Q: What surface of sorting nexin-3 from Nosema does this nanobody cover?

A: It covers a patch of strands, the N-terminal segment and loops beside them, and one side of a helix. All structures and binding effects here are predictions; none of these binders has been made or tested.

Q: The target sequence is: MNILLETSISKTFCKNNKYTLYEIVCITNLPTKKNCFFKVHKRYSDFYVLHGKIKMHLKNLPPFPKKKYFKMDYSTITERMIMFDGYLRYLCHMVISNNITDECKALITSFLNIDSISLDK

The starting nanobody, numbered sequentially rather than by an antibody scheme, is: EVQLVESGGGLVQAGGSLRLSCAASGRTSSILVMGWFRQAPGKERTFVARISLLFGYTYYADSVKGRFTISRDNAKNTVYLQMNSLKPEDTAIYYCAAAVALSDNGMKEYWGQGTQVTVSS

The predicted pose of the binder on its target:
């Protein structure tokens, strides 16, 4: 049986000129997700929290964009979109290739609003 | 309804090349992913390669990386598997598969009938 979990980020939204939302388009056949095609919206701080948890479990992670304390410009948003797209695509590959712990899988699937995969073994 | 027809199989000497084709017909606009699987005599069907038609990403089994290339026609209804540096252990029936989004947001897999690839030493 082949598990599918694929994501792409190609669109952003600016909420009330306060922060950027990144639109994650997802496809999956994981049994804990009813809709095989869906969208999730996340901001930089959501990715930052995920990264902090994931790096405790995985070494060789893709580059993660630095935190910024100044008003975001267009080039930073575009750079972050590309970096988050590659970052999340790598994590999804780790989930489906079974190269990570069940705890790490749960962090990734929870981030994508997918109910936990069974951890009973 | 989606129908998949494989072609391009045959007998080839070790070190040779073959190109497999998979033509999709029917309700092809809902195809999210297409891929290739293979089944050697007495063994389970195993993943070979897949291409995300929605996102454009490709994925390969470790045993074929660097030797096989999956690609698609610009018309989006045909995918190809270019198989180079063929080995006797590549001998199998090769099956095309498609993952299709349904109107109820579920996903269904469709399979072709298979094409035989035989690699002689």
């Amino acid at each position: 049986m082949n598990i599918l979990l694929e994501t792409s980020i190609s669109k952003t939204f600016c909420k009330n000129n306060k922060y950027t939302l990144y639109e994650i388009v997802c496809i999956t056949n994981l049994p804990t997700k009813k809709n095989c095609f869906f969208k999730v919206h996340k901001r930089y701080s959501d990715f930052y929290v995920l990264h902090g948890k994931i790096k405790m479990h995985l070494k060789n992670l893709p580059p993660f964009p630095k935190k910024k304390y100044f008003k975001m410009d267009y080039s930073t948003i575009t750079e972050r979109m590309i970096m988050f797209d590659g970052y999340l695509r790598y994590l999804c590959h780790m989930v489906i290739s079974n190269n990570i712990t069940d705890e790490c899988k749960a962090l990734i699937t929870s981030f994508l609003n997918i109910d936990s995969i069974s951890l009973d073994k | 309804e989606v129908q998949l027809v494989e072609s391009g199989g045959g007998l080839v000497q070790a070190g040779g090349s073959l190109r497999l084709s998979c033509a999709a017909s029917g309700r092809t606009s809902s195809i999210l992913v297409m891929g290739w699987f293979r089944q050697a005599p007495g063994k389970e069907r195993t993943f070979v390669a897949r291409i995300s038609l929605l996102f454009g990403y490709t994925y390969y089994a470790d045993s074929v990386k660097g030797r096989f290339t999956i690609s698609r026609d610009n018309a989006k209804n045909t995918v190809y598997l270019q198989m180079n540096s063929l080995k006797p252990e590549d001998t199998a029936i090769y099956y095309c598969a498609a993952a299709v989004a349904l109107s109820d947001n579920g996903m269904k897999e469709y399979w072709g009938q298979g094409t035989q690839v035989t690699v002689s030493s």

In the binder's CDR2, R50 lies against target L4 and forms a salt bridge with target E6. Would R50→Y make a stronger or weaker binder?

A: Much weaker, by prediction, with no reliable binding pose. Tyrosine cannot replace the positive charge facing target E6, which probably explains the loss.

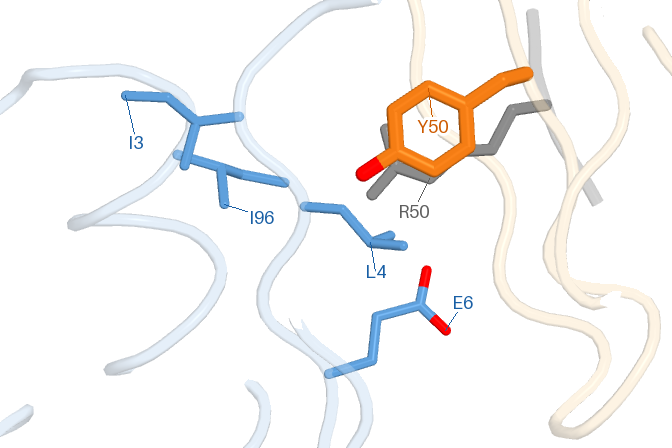
R50→Y, with the old side chain gray, the new one orange, and target I3, L4, E6 and I96 blue. Dashes in these pictures mark polar contacts in a single prediction; the text counts only contacts that most of the models share.

Q: L32 in CDR1 rests on target I27. Is the L32→A mutant better, worse or a tie?

A: Far worse in the prediction, and it finds no convincing pose. Alanine is likely too short to cover that hydrophobic side chain.

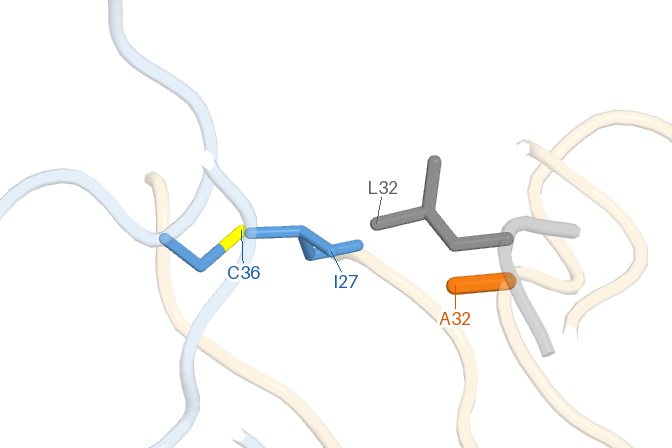
L32→A beside target I27 and C36.

Q: E109 in CDR3 only grazes target N2 and N29. Is E109→Q an upgrade?

A: Yes, a predicted upgrade, so it becomes the incumbent, the design that later substitutions build on. Q109 lies against target M1 and N2 and hydrogen-bonds to their backbone, while binder V33 gains contact with target L4. An amide can donate hydrogen bonds where a carboxylate cannot, which may suit this exposed backbone.

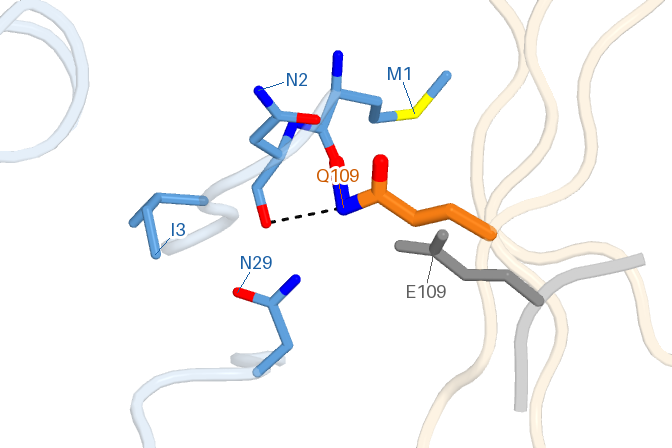
E109→Q beside target M1, N2, I3 and N29.

Q: A97 in CDR3 just brushes target M1. Does the A97→S mutant lose affinity?

A: Yes, predicted affinity is lost. Serine makes no lasting contact with the target, and the contacts do not explain the decline.

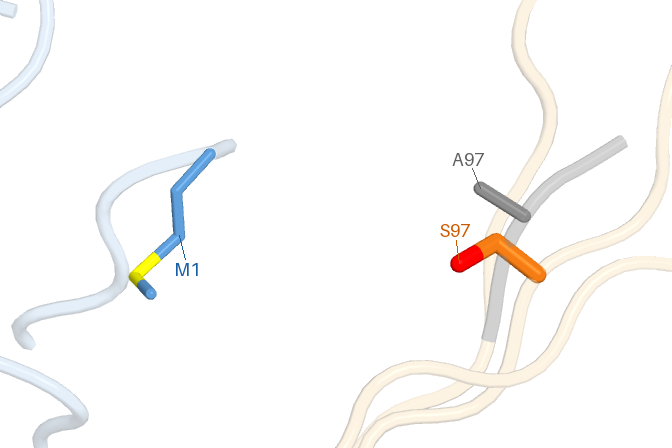
A97→S beside target M1.

Q: L54 in CDR2 leans on target F37. Would L54→D bind more strongly or more weakly?

A: Far more weakly, as modelled, with no dependable pose. Pressing a charge against a hydrophobic patch probably strips it of water without offering a partner.

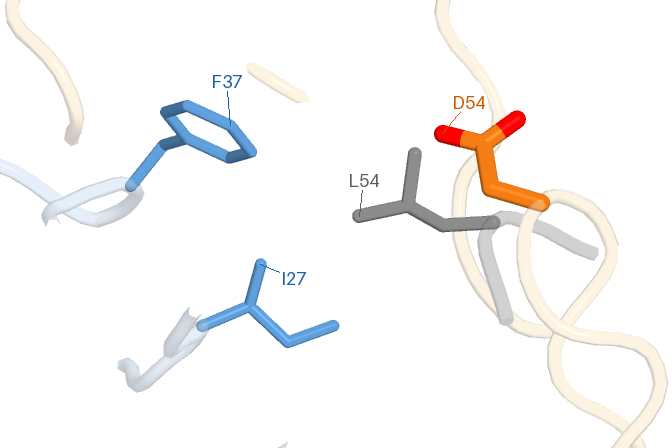
L54→D, overlaid on the earlier design's pose, beside target I27 and F37.

Q: Y57 in CDR2 hydrogen-bonds to target S8 and D85 and sits against target S8 and R89. How would you tag Y57→F: better, worse or tie?

A: Worse, by a large computed margin. The ring still meets target R89, but the hydrogen bonds vanish and the pose shifts. A ring in this polar spot seems to need its hydroxyl as an anchor.

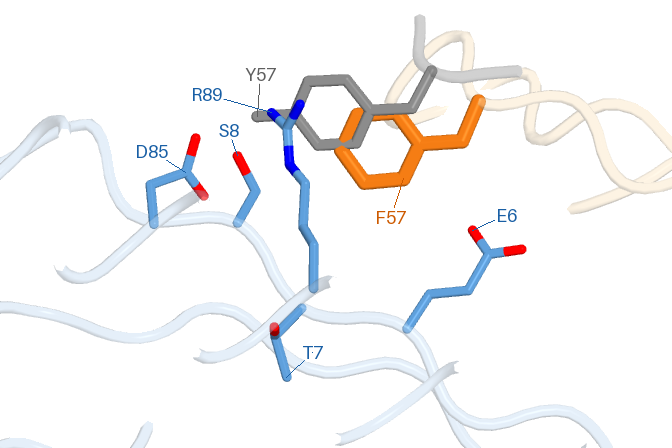
Y57→F beside target S8, D85 and R89.

Q: A99 in CDR3 scarcely reaches target M1 and L4. Is A99→W an upgrade?

A: Yes, the prediction makes it an upgrade and the new incumbent. W99 covers target L4 and hydrogen-bonds to the backbone of target N2, and binder Y59 gains contact with target R89. The indole probably fills space that alanine leaves empty, supplying both a nonpolar face and a donor.

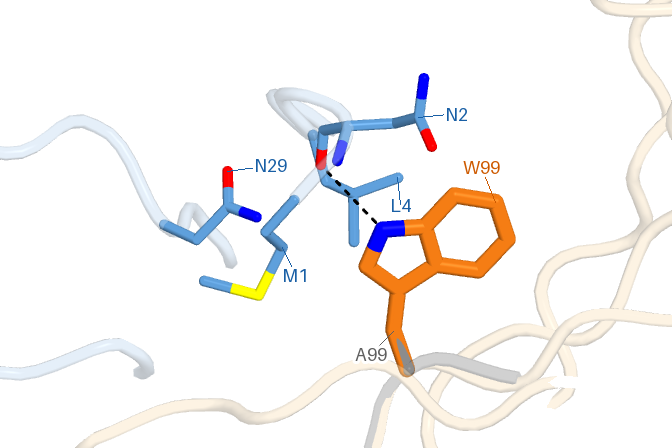
A99→W beside target M1, N2, L4 and N29.

Q: F55 in CDR2 spreads across target E6, T7, S8, V25 and I27. Does F55→H cost affinity?

A: Yes, computed affinity falls. Histidine keeps only target S8. Binder Y57 and N105 gain contacts, but Y57 loses its hydrogen bond to target S8, and binder Y59 leaves target R89 and H93. A smaller, more polar ring likely covers the strands poorly.

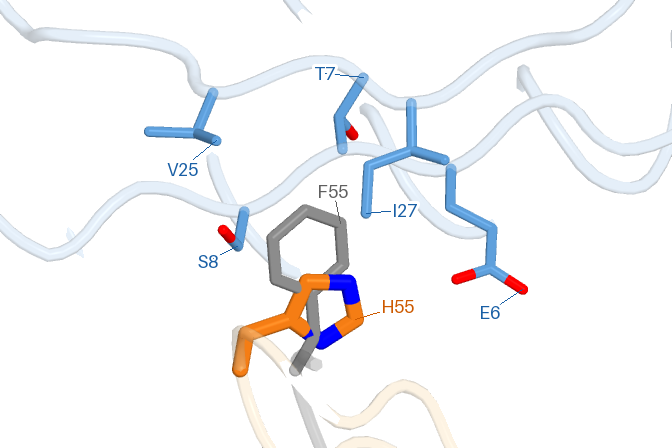
F55→H beside target E6, T7, S8, V25 and I27.

Q: N105 in CDR3 touches target N35, and its backbone hydrogen-bonds to that of target C36. Would you call N105→W stronger or weaker?

A: Weaker, by prediction. Tryptophan keeps those interactions and adds target F37, so the contacts leave this result unexplained.

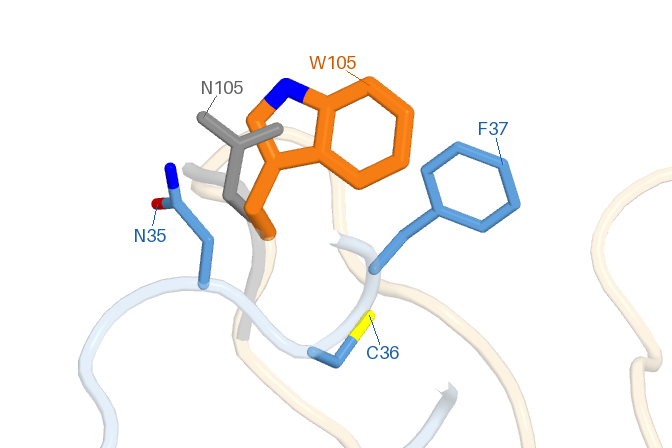
N105→W beside target N35, C36 and F37.

Q: Binder Y57 still hydrogen-bonds to target S8 and D85 and rests on target R89. Is Y57→D better, worse or a tie?

A: Far worse, as modelled. Aspartate forms a salt bridge with target R89 but gives up tyrosine's hydrogen bonds. Binder Y59 loses target R89, and binder Q109 loses its packing against target M1 and its bond to the target N2 backbone. A negative charge near target D85 may unsettle the wider interface.

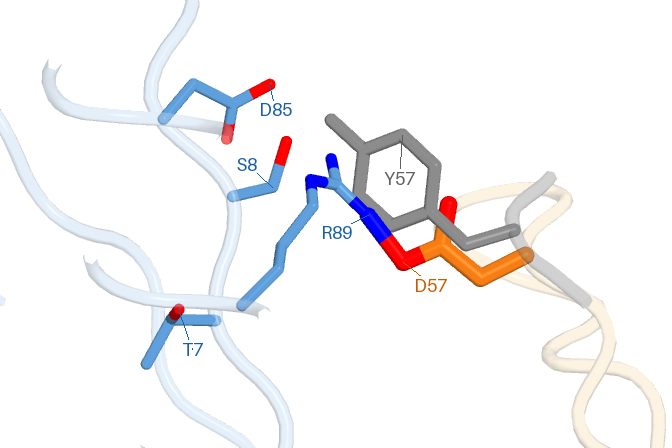
Y57→D beside target T7, S8, D85 and R89.

Q: Y59 in CDR2 lies against target E6, R89 and H93. Is Y59→H an upgrade?

A: No, a predicted downgrade. Histidine only grazes target E6, although binder N105 gains a hydrogen bond to target N35. The smaller ring probably cannot span the gap between strand and helix.

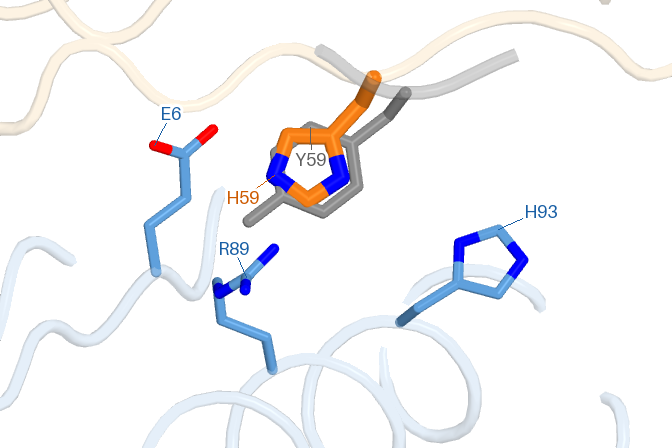
Y59→H beside target E6, R89 and H93.

Q: Take binder Y57, with its contacts to target S8, D85 and R89, together with CDR3's A101 and G106, which both skim target C36. Does Y57→G + A101→M + G106→N lose affinity?

A: No, it gains computed affinity, and all three enter the incumbent. M101 settles against target C36 and F37, while G57 only brushes target R89 and N106 skims target C36. Binder F47 now meets target H93, binder R50 hydrogen-bonds to it, and binder F55 gains a backbone hydrogen bond with target R89. Binder Y59 loses target E6.

Methionine may add hydrophobic coverage while glycine makes room near the helix, but no single substitution can take the credit.

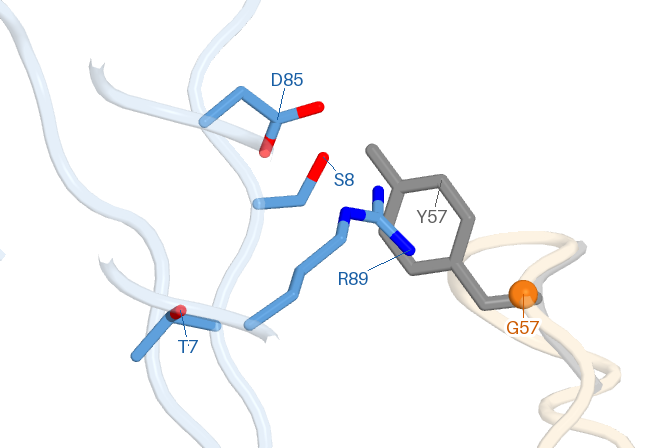
Y57→G beside target T7, S8, D85 and R89.

Q: Binder F55 now has that backbone bond as well as its contacts across the strands. Would F55→S make a stronger or weaker binder?

A: Much weaker, by prediction. Serine hardly reaches target S8 and R89. Binder W99 gains packing against target N2, but binder F47 and R50 let go of target H93, and binder S52 loses its hydrogen bond to target E6. The large ring likely seats its neighbors too.

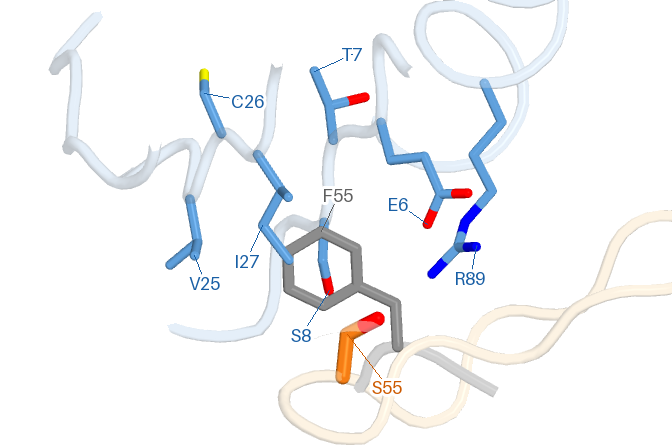
F55→S beside target E6, T7, S8, V25, I27 and R89.

Q: Binder G57 and N106 lightly touch target R89 and C36, respectively, while binder Q109 rests on target M1 and N2 and hydrogen-bonds to the latter's backbone and side chain. Is G57→Y + N106→G + Q109→E better, worse or a tie?

A: Worse, as modelled. Y57 recovers its bonds to target S8 and D85, G106 skims target K34 and C36, and E109 keeps only the backbone bond. Binder F47 and R50 lose target H93, and binder L54 loses target I27. A looser hold on the N-terminus and helix may outweigh the recovered bonds, though the three effects cannot be separated.

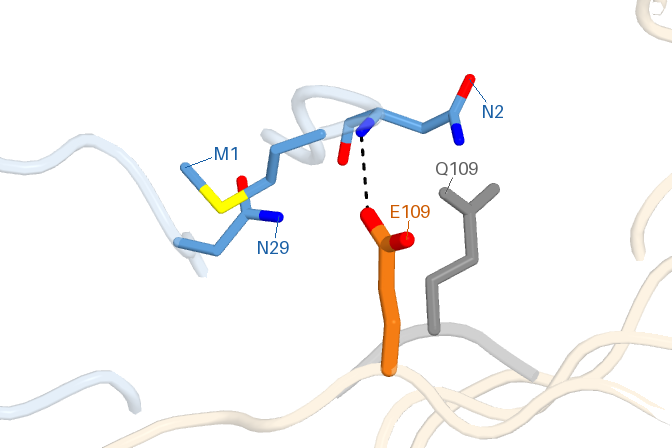
Q109→E beside target M1, N2 and N29.

Q: Binder F55 still covers target E6, T7, S8, V25 and I27. Is F55→Y an upgrade?

A: No, a large predicted downgrade. Tyrosine retains only target S8 and V25, binder S52 loses its bond to target E6, and binder L54 leaves target I27. The site probably lacks room for the added hydroxyl.

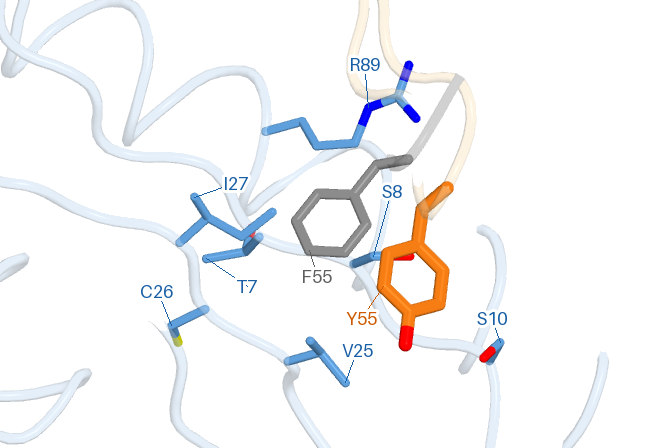
F55→Y beside target T7, S8, V25, I27 and R89.

Q: In CDR2, S52 hydrogen-bonds to target E6 and L54 rests on target I27; in CDR3, D104 pairs backbones with target C36. Does S52→K + L54→F + D104→Y lose affinity?

A: Yes, predicted affinity drops sharply, and no trustworthy pose emerges. Three larger side chains may crowd the interface, but none can be blamed alone.

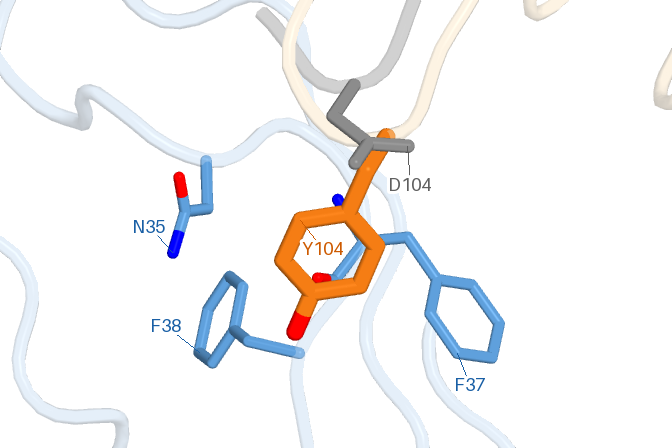
D104→Y beside target N35, F37 and F38.

Q: Binder L32 and L54 both touch target I27, and binder R50 bonds to target E6 and H93. Would L32→E + R50→K + L54→D be stronger or weaker?

A: Far weaker in the prediction, without a settled pose. Lysine keeps the positive charge, but two carboxylates beside a hydrophobic patch are probably costly, as L54→D alone suggests.

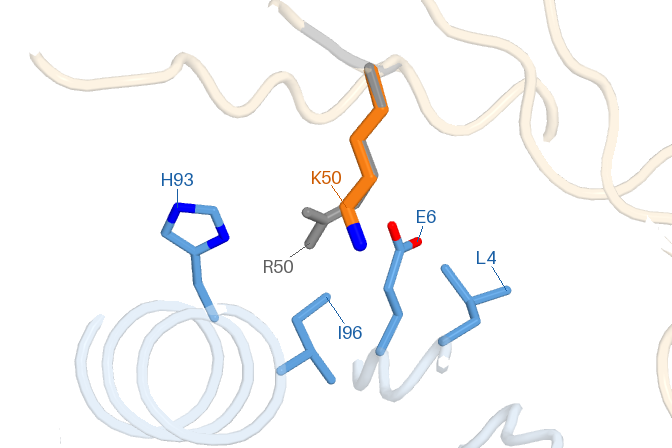
R50→K, overlaid on the earlier design's pose, beside target L4, E6, H93 and I96.

Q: Which design is best overall?

A: The incumbent carrying Y57→G + A99→W + A101→M + G106→N + E109→Q, predicted to be far better than the start, with a confidently modelled interface. Its sequence is: EVQLVESGGGLVQAGGSLRLSCAASGRTSSILVMGWFRQAPGKERTFVARISLLFGGTYYADSVKGRFTISRDNAKNTVYLQMNSLKPEDTAIYYCAAWVMLSDNNMKQYWGQGTQVTVSS

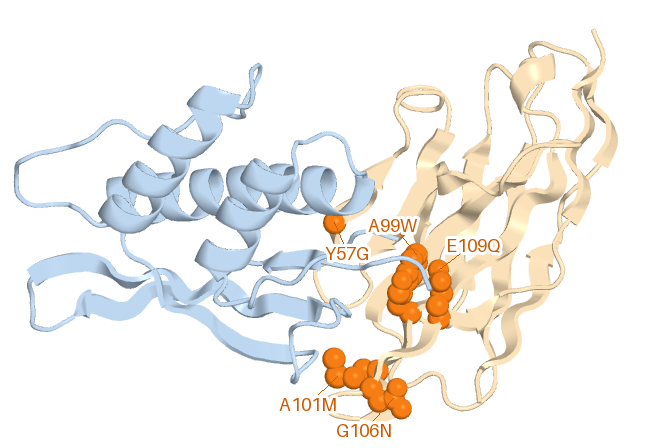
The final complex, with the target pale blue, the binder pale orange, and side chains that differ from the start as orange spheres.

Q: What does this target want from a binder?

A: The predictions favor a hydrophobic center: phenylalanine at binder position 55 across the strands, with leucines at 32 and 54 against target I27. Beside it, binder R50 and S52 give target E6 a positive charge and a hydrogen bond.

At the target's N-terminus they favor binder W99 and Q109, which both pack and hydrogen-bond. Binder G57, M101 and N106 are favored as a set, with methionine covering target C36 and F37, and binder Y59 reaches the helix at target H93.

In the binder, they disfavor shortening L32, replacing R50 with tyrosine, aspartate at 54 or 57, phenylalanine at 57, and histidine, serine or even tyrosine at 55. Histidine at 59, serine at 97 and tryptophan at 105 also fare worse, the last despite an added contact.